User: The target is a DUF1573 domain-containing protein from a Flavobacteriales bacterium, possibly just one domain of it: MRNILFILTLISLISCQKSDKGITNSLIESGASITVIGNEIIDFGEVTEGEKVDVEFKLKNTGKGDLIISKASASCGCTQLQYPKDIIKEGGVDVLNVTFDSKGRLGKQTKKITIVSNATPNLKILTIKGTVLPFQN

The starting binder is a nanobody, numbered sequentially along its chain: QVKLQESGGGLVQPGGSLRLSCASSVPVSSLRDIGWYRQAPGKQRELVAGIRGDGSTKYADSVKGRFTISRDDAKNTVFLQMNSLTTEDTAVYYCNALLKRGTVSYDYWGQGTQVTVSS

Here is the predicted structure of the unmutated complex.
């Protein structure tokens, strides 16, 4: 019985496994793609503490397939989001609204918005930035 | 930054008239919207009248024909002429302005002025 050759084939299988502690992506990939019309970073300039600022991001589906945004989140609770809940068809445009409350937030501000979707890539990062000045007189 | 200062509130008898003013720290022609809201005790704040940068106006149904909004661009001031007042017009009146710069909008409020209609 010549079973000694099977040991050599097992060694080659082991060498193929070296990099595979890899992450399994559970998100279903689609043909959809998010393109921001305008800037992905919006500077709201200077505001006085206590003022609220509303920022629009226009999102276009530039891919082939329906775009579905499953989640949008912000880096702080001072930021409220309204994001598209309906399907965005191929070539469709919809709006993500960001409201920043400057109360208690003096100085330079940078807030990141993370969009989770069925697009490729699945994550899109948007940014608002600006400066909050103290109330004077 | 936009600062708004209301004036002209006070006590008036039913059937009387009152004129409110809202002074703006910026040209009123540069604002997308400027106008008046009111809040009676125990009620939600409601739109009364508004004027856009292009001069177009809008009114709440409850004040049409009695109230007139206008502006004086040289004085950076918006006015609310209130005629035929009733006790139901008693409220704090607030000036409100919306500034739009590209994709960014800024919302500003005055501190309010009291209007009391009482016999």
């Amino acid at each position: 019985m010549r079973n000694i050759l099977f040991i050599l084939t097992l060694i080659s299988l082991i060498s193929c496994q070296k990099s595979d502690k890899g992450i399994t992506n559970s998100l279903i990939e689609s043909g959809a793609s998010i393109t921001v019309i305008g800037n992905e970073i919006i500077d709201f300039g200077e505001v006085t503490e206590g003022e609220k600022v509303d920022v629009e991001f226009k999102l276009k589906n530039t891919g082939k397939g329906d775009l579905i945004i499953s989640k949008a989140s912000a880096s702080c609770g001072c930021t409220q989001l309204q994001y598209p809940k309906d399907i965005i068809k191929e070539g469709g445009v919809d709006v993500l609204n960001v409201t920043f409350d400057s109360k208690g937030r003096l100085g330079k501000q940078t807030k990141k918005i993370t969009i989770v979707s069925n697009a490729t890539p699945n994550l899109k990062i948007l940014t608002i930035k600006g400066t909050v000045l103290p109330f004077q007189n | 930054q936009v600062k708004l200062q209301e004036s002209g509130g006070g006590l008036v008898q039913p059937g009387g008239s009152l004129r409110l003013s809202c002074a703006s720290s910026v040209p009123v022609s540069s604002l997308r919207d400027i106008g008046w809201y009111r809040q009676a005790p125990g009620k939600q704040r409601e739109l009364v009248a508004g004027i856009r940068g292009d001069g177009s106006t809008k009114y709440a149904d409850s004040v049409k024909g009695r109230f007139t909004i206008s502006r004086d661009d040289a004085k950076n001031t918006v006015f609310l002429q209130m005629n035929s007042l009733t006790t139901e017009d008693t409220a704090v009146y607030y000036c409100n302005a919306l500034l739009k710069r590209g994709t960014v909008s800024y919302d500003y409020w005055g501190q309010g002025t009291q209007v009391t209609v009482s016999s």

How does it sit?

Model: Its CDR3 runs alongside a target strand, with binder T103 and S105 making backbone hydrogen bonds to target E56 and D54. Binder V104 rests on target F44 and V55, Y106 on V47 and V53, and Y108 on E51. Y106 also hydrogen-bonds to the F44 backbone, and framework Q1 to target T48. All structures and binding effects here are computed estimates, untested by experiment.

User: Take binder mutations S to G at position 105 and Y to R at position 106. The serine pairs with target D54, and the tyrosine contacts F44, V47 and V53. What happens?

Model: The mutant is predicted to bind far worse, with no reliable placement on the target. Glycine may loosen the strand, and arginine puts charge against a hydrophobic patch, but their effects cannot be separated here.

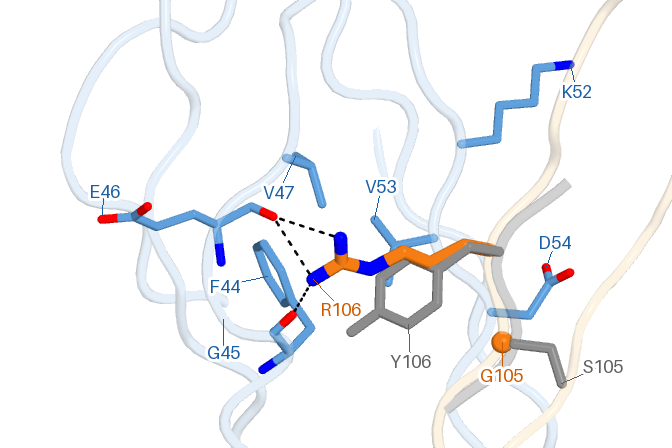
S to G at position 105 and Y to R at position 106 near target F44, V47, V53 and D54, with old side chains gray, new ones orange and target residues blue. In every panel, a dashed line is a polar contact in that particular model; some don't hold up in repeat predictions, and the text doesn't count them.

User: What about Y to K at position 108, where the ring lies against target E51?

Model: That is computed to be favorable and becomes the current lead. Lysine stays against E51 and adds a salt bridge, which probably explains the gain, although binder V104 loses touch with target F44.

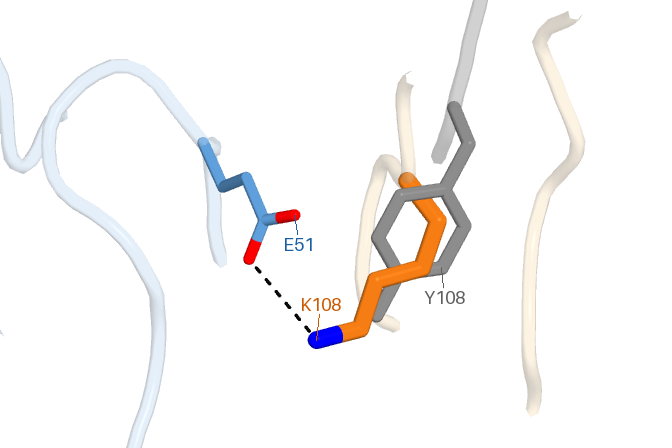
Y to K at position 108 beside target E51.

User: Now try V to S at position 104, Y to T at position 106 and D to N at position 107. The old residues touch target V55, the F44/V47/V53 patch and K52, respectively, with D107 bonding backbone to backbone.

Model: The calculation strongly disfavors this mutant and finds no dependable binding arrangement. Replacing two hydrophobic contacts with small polar side chains is a plausible cause, though no single mutation can be blamed.

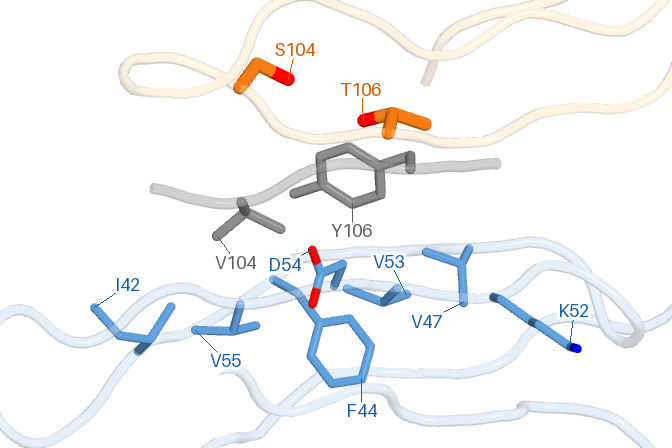
V to S at position 104 and Y to T at position 106, overlaid on the earlier pose near target F44, V47, V53 and V55.

User: And V to F at position 104, D to E at position 107 and K to Y at position 108? These sites meet target V55, K52 and E51, in that order.

Model: Together they are predicted to destabilize the complex severely, leaving its geometry uncertain. The salt bridge is removed, but the starting design manages with Y108, so crowding by phenylalanine is a likelier suspect.

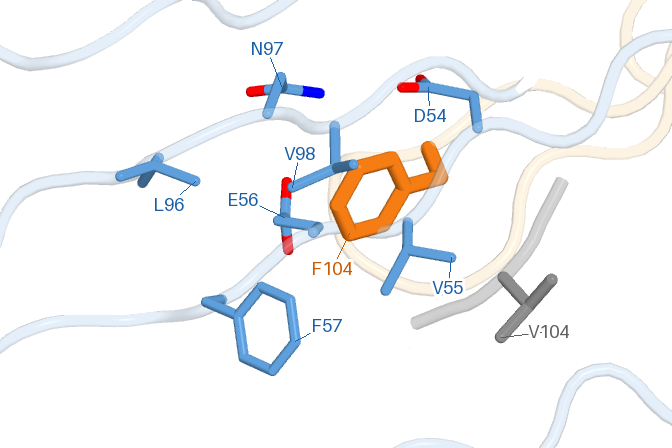
V to F at position 104, overlaid on the earlier pose near target V55, F57 and V98.

User: How about T to V at position 103 with V to I at position 104? The threonine lies on target E56 and pairs with its backbone, while the valine touches V55.

Model: This pair is predicted to stabilize the complex, and it joins K108 in the current lead. V103 keeps the E56 contacts and reaches target I42, while I104 touches I42, F44 and V55. Both remain beta-branched, which suits a strand, and the added hydrophobic surface probably improves the fit. The credit is shared.

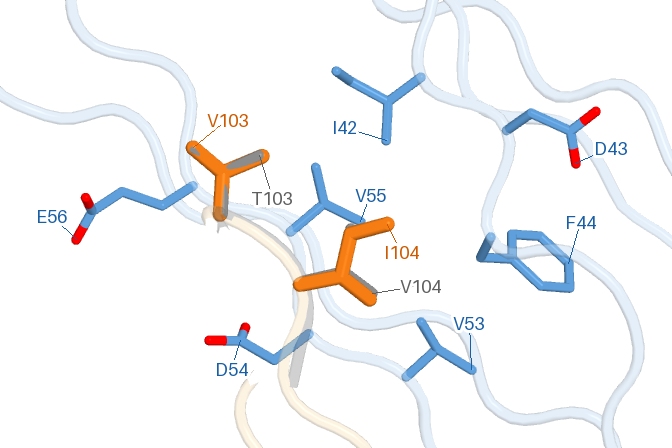
T to V at position 103 and V to I at position 104 near target I42, F44, V55 and E56.

User: What does Y to D at position 106 do? The tyrosine covers target F44, V47 and V53 and bonds to the F44 backbone.

Model: It is computed to be highly unfavorable, and no convincing complex emerges. This lone mutation points to the tyrosine's importance. Aspartate is probably too short to cover the patch, and its charge is costly to bury.

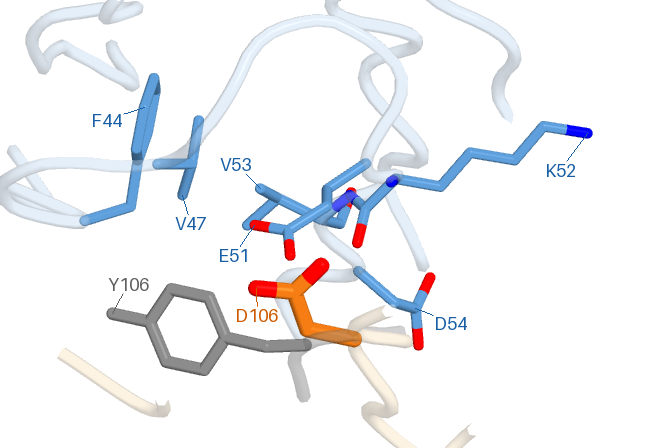
Y to D at position 106, overlaid on the earlier pose near target F44, V47 and V53.

User: And I to W at position 104, which sits against target I42, F44 and V55?

Model: Predicted binding is far worse, and the nanobody has no well-defined position. The site seems to have limited room, accepting valine or isoleucine but not a bulky double ring.

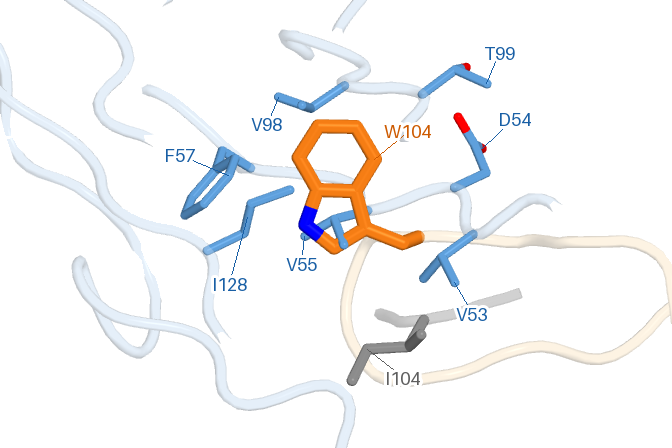
I to W at position 104, overlaid on the earlier pose near target V53, V55 and F57.

User: Consider V to L at position 103 and Y to S at position 106. The valine touches target I42 and E56, and the tyrosine F44, V47 and V53.

Model: This mutant is heavily disfavored by the calculation, with no trustworthy pose. Given the aspartate result, losing the ring at 106 could be enough, but leucine's part is not isolated.

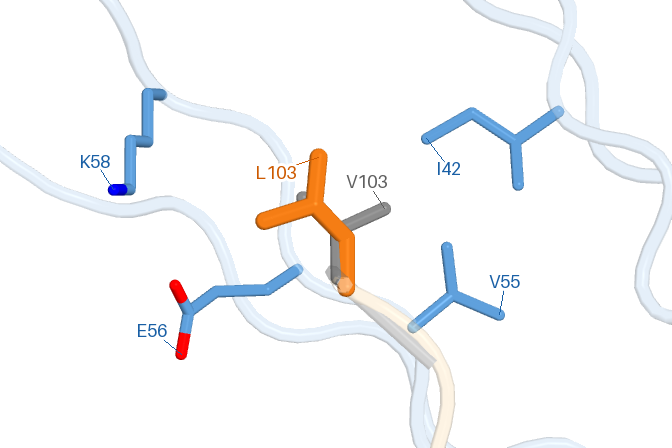
V to L at position 103 near target I42, V55 and E56.

User: What about Y to R at position 106 alone, replacing the ring on that same patch?

Model: It is predicted to bind much worse. Arginine touches target V47 and hydrogen-bonds to the E46 backbone, but gives up F44 and V53. Elsewhere, binder Q1 loses target T48, I104 loses V55, and D107 loses its backbone bond to K52. The tyrosine thus appears to help seat the whole loop.

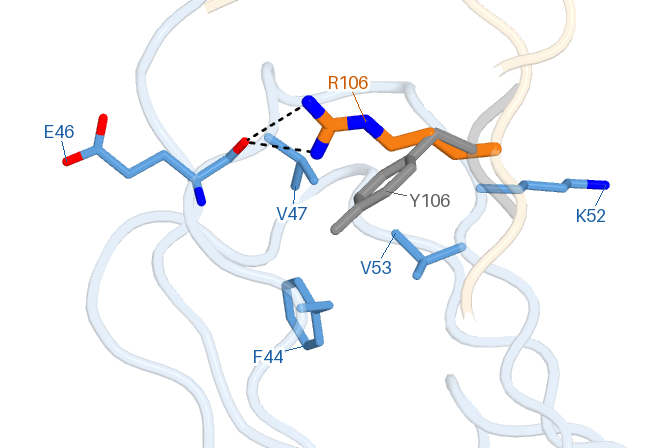
Y to R at position 106 near target F44, E46, V47 and V53.

User: Take V to Y at position 103, I to R at position 104 and S to H at position 105. These residues contact target I42 and E56, the I42/F44/V55 cluster, and the D54 backbone, respectively.

Model: The combination is computed to be very unfavorable, and its docking is unresolved. All three side chains grow, and a long, charged arginine seems ill suited to the hydrophobic site at 104. Individual effects remain unknown.

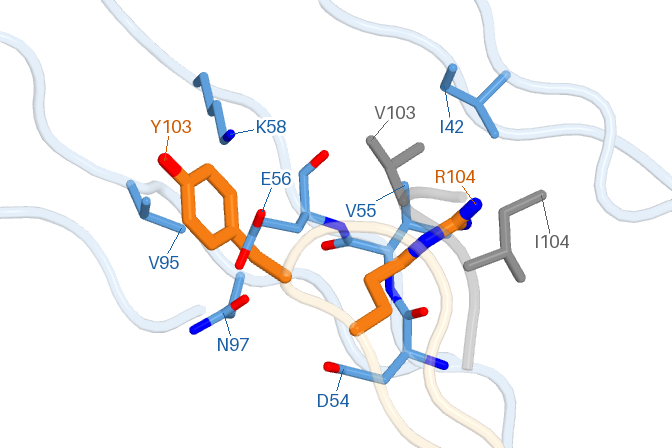
V to Y at position 103 and I to R at position 104, overlaid on the earlier pose near target I42, V55 and E56.

User: How about G to S at position 53, I to V at position 104 and K to Y at position 108? Binder G53, in CDR2, has no consistent contact, I104 touches target I42, F44 and V55, and K108 forms the salt bridge with E51.

Model: The calculation disfavors it. S53 makes no lasting contact either, V104 keeps F44 and V55 but loses I42, and Y108 touches E51 without a salt bridge. Binder D107 also stops resting against target K52, and framework Q111 loses a contact with target F135. The two reversions to starting residues probably account for the decline.

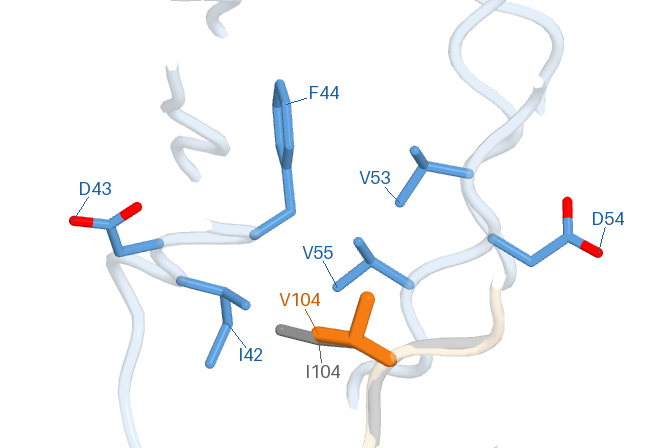
I to V at position 104 near target I42, F44 and V55.

User: Now L to I at position 98, D to E at position 107 and K to G at position 108? L98 has no regular target contact, D107 lies against target K52 and pairs with its backbone, and K108 bridges to E51.

Model: This mutant is predicted to bind better, and all three mutations pass into the current lead. I98 still makes no steady contact, E107 keeps only the backbone bond to K52, and G108 merely grazes E51. The binder's N-terminus rearranges its bonds: Q1 trades target T48 for the E46 backbone, and the backbones of Q1 and V2 both hydrogen-bond to E51. Removing the side chain at 108 may make room for this, though none of the mutations is tested alone.

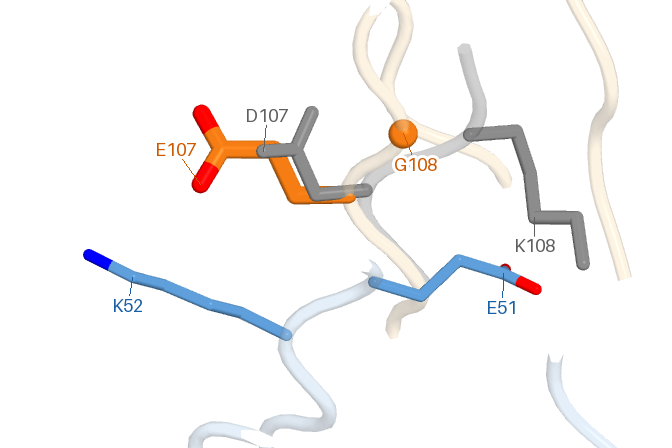
D to E at position 107 and K to G at position 108 beside target E51 and K52.

User: What about V to L at position 103 by itself? In the current lead, the valine rests on target E56 and pairs with its backbone.

Model: The computed effect is about neutral, so valine stays. Leucine keeps both contacts, and binder K100 gains a salt bridge with E56 without evident benefit. This tolerance suggests that serine at 106 is the main problem in the earlier leucine mutant.

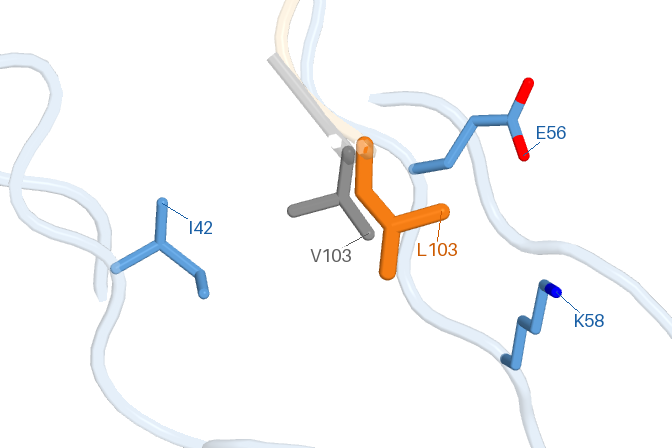
V to L at position 103 near target I42, E56 and K58.

User: And S to E at position 105 with Y to F at position 106? The serine pairs with target D54, while the tyrosine covers F44, V47 and V53 and bonds to the F44 backbone.

Model: They are predicted to destabilize the complex greatly, with no credible pose. Phenylalanine keeps the ring but lacks the hydrogen-bonding hydroxyl, and glutamate may be repelled by D54. Either or both could be responsible.

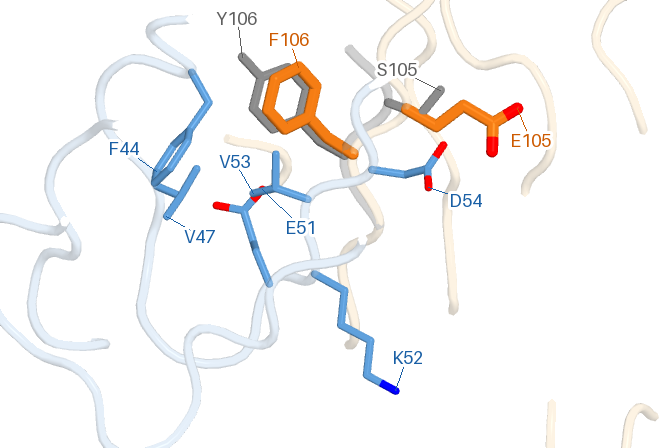
S to E at position 105 and Y to F at position 106, overlaid on the earlier pose near target F44, V53 and D54.

User: What does E to Q at position 107 do, where the backbone pairs with target K52?

Model: Predicted binding is essentially unchanged, and the current lead keeps glutamate. Glutamine makes the same backbone bond, so the charge seems to matter little.

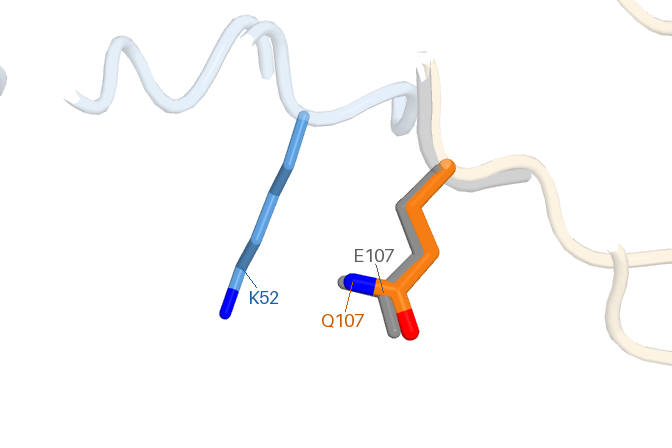
E to Q at position 107 beside target K52.

User: Which design is best overall?

Model: The current lead, which differs from the start by I98, V103, I104, E107 and G108. It has a confidently modeled interface and is predicted to bind far better than the starting design: QVKLQESGGGLVQPGGSLRLSCASSVPVSSLRDIGWYRQAPGKQRELVAGIRGDGSTKYADSVKGRFTISRDDAKNTVFLQMNSLTTEDTAVYYCNAILKRGVISYEGWGQGTQVTVSS

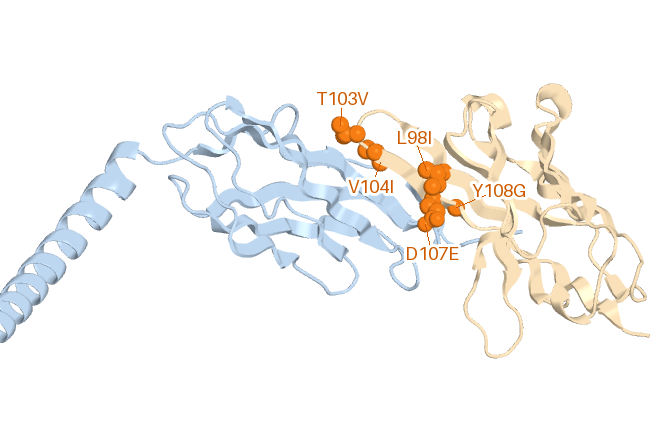
The whole final complex, with the target pale blue, the binder pale orange and side chains that differ from the start as orange spheres.

User: What does this target want from a binder?

Model: The predictions favor a CDR3 strand whose backbone at 103, 105 and 107 pairs with target E56, D54 and K52. Between those positions, they favor isoleucine at 104 against I42, F44 and V55, and tyrosine at 106 covering F44, V47 and V53 while bonding to the F44 backbone.

Position 103 accepts valine or leucine, and 107 glutamate or glutamine. Serine is the cautious choice at 105, though it is never changed alone. Target E51 can be met by lysine at 108 or, as in the best design, by the binder's N-terminal backbone with glycine at 108. Binder Q111 adds a contact with target F135.

The calculations argue against tryptophan at 104 and charged residues at 106. Less certainly, since they come from combined mutations, they also disfavor phenylalanine or polar residues at 104 and the other replacements tried for Y106.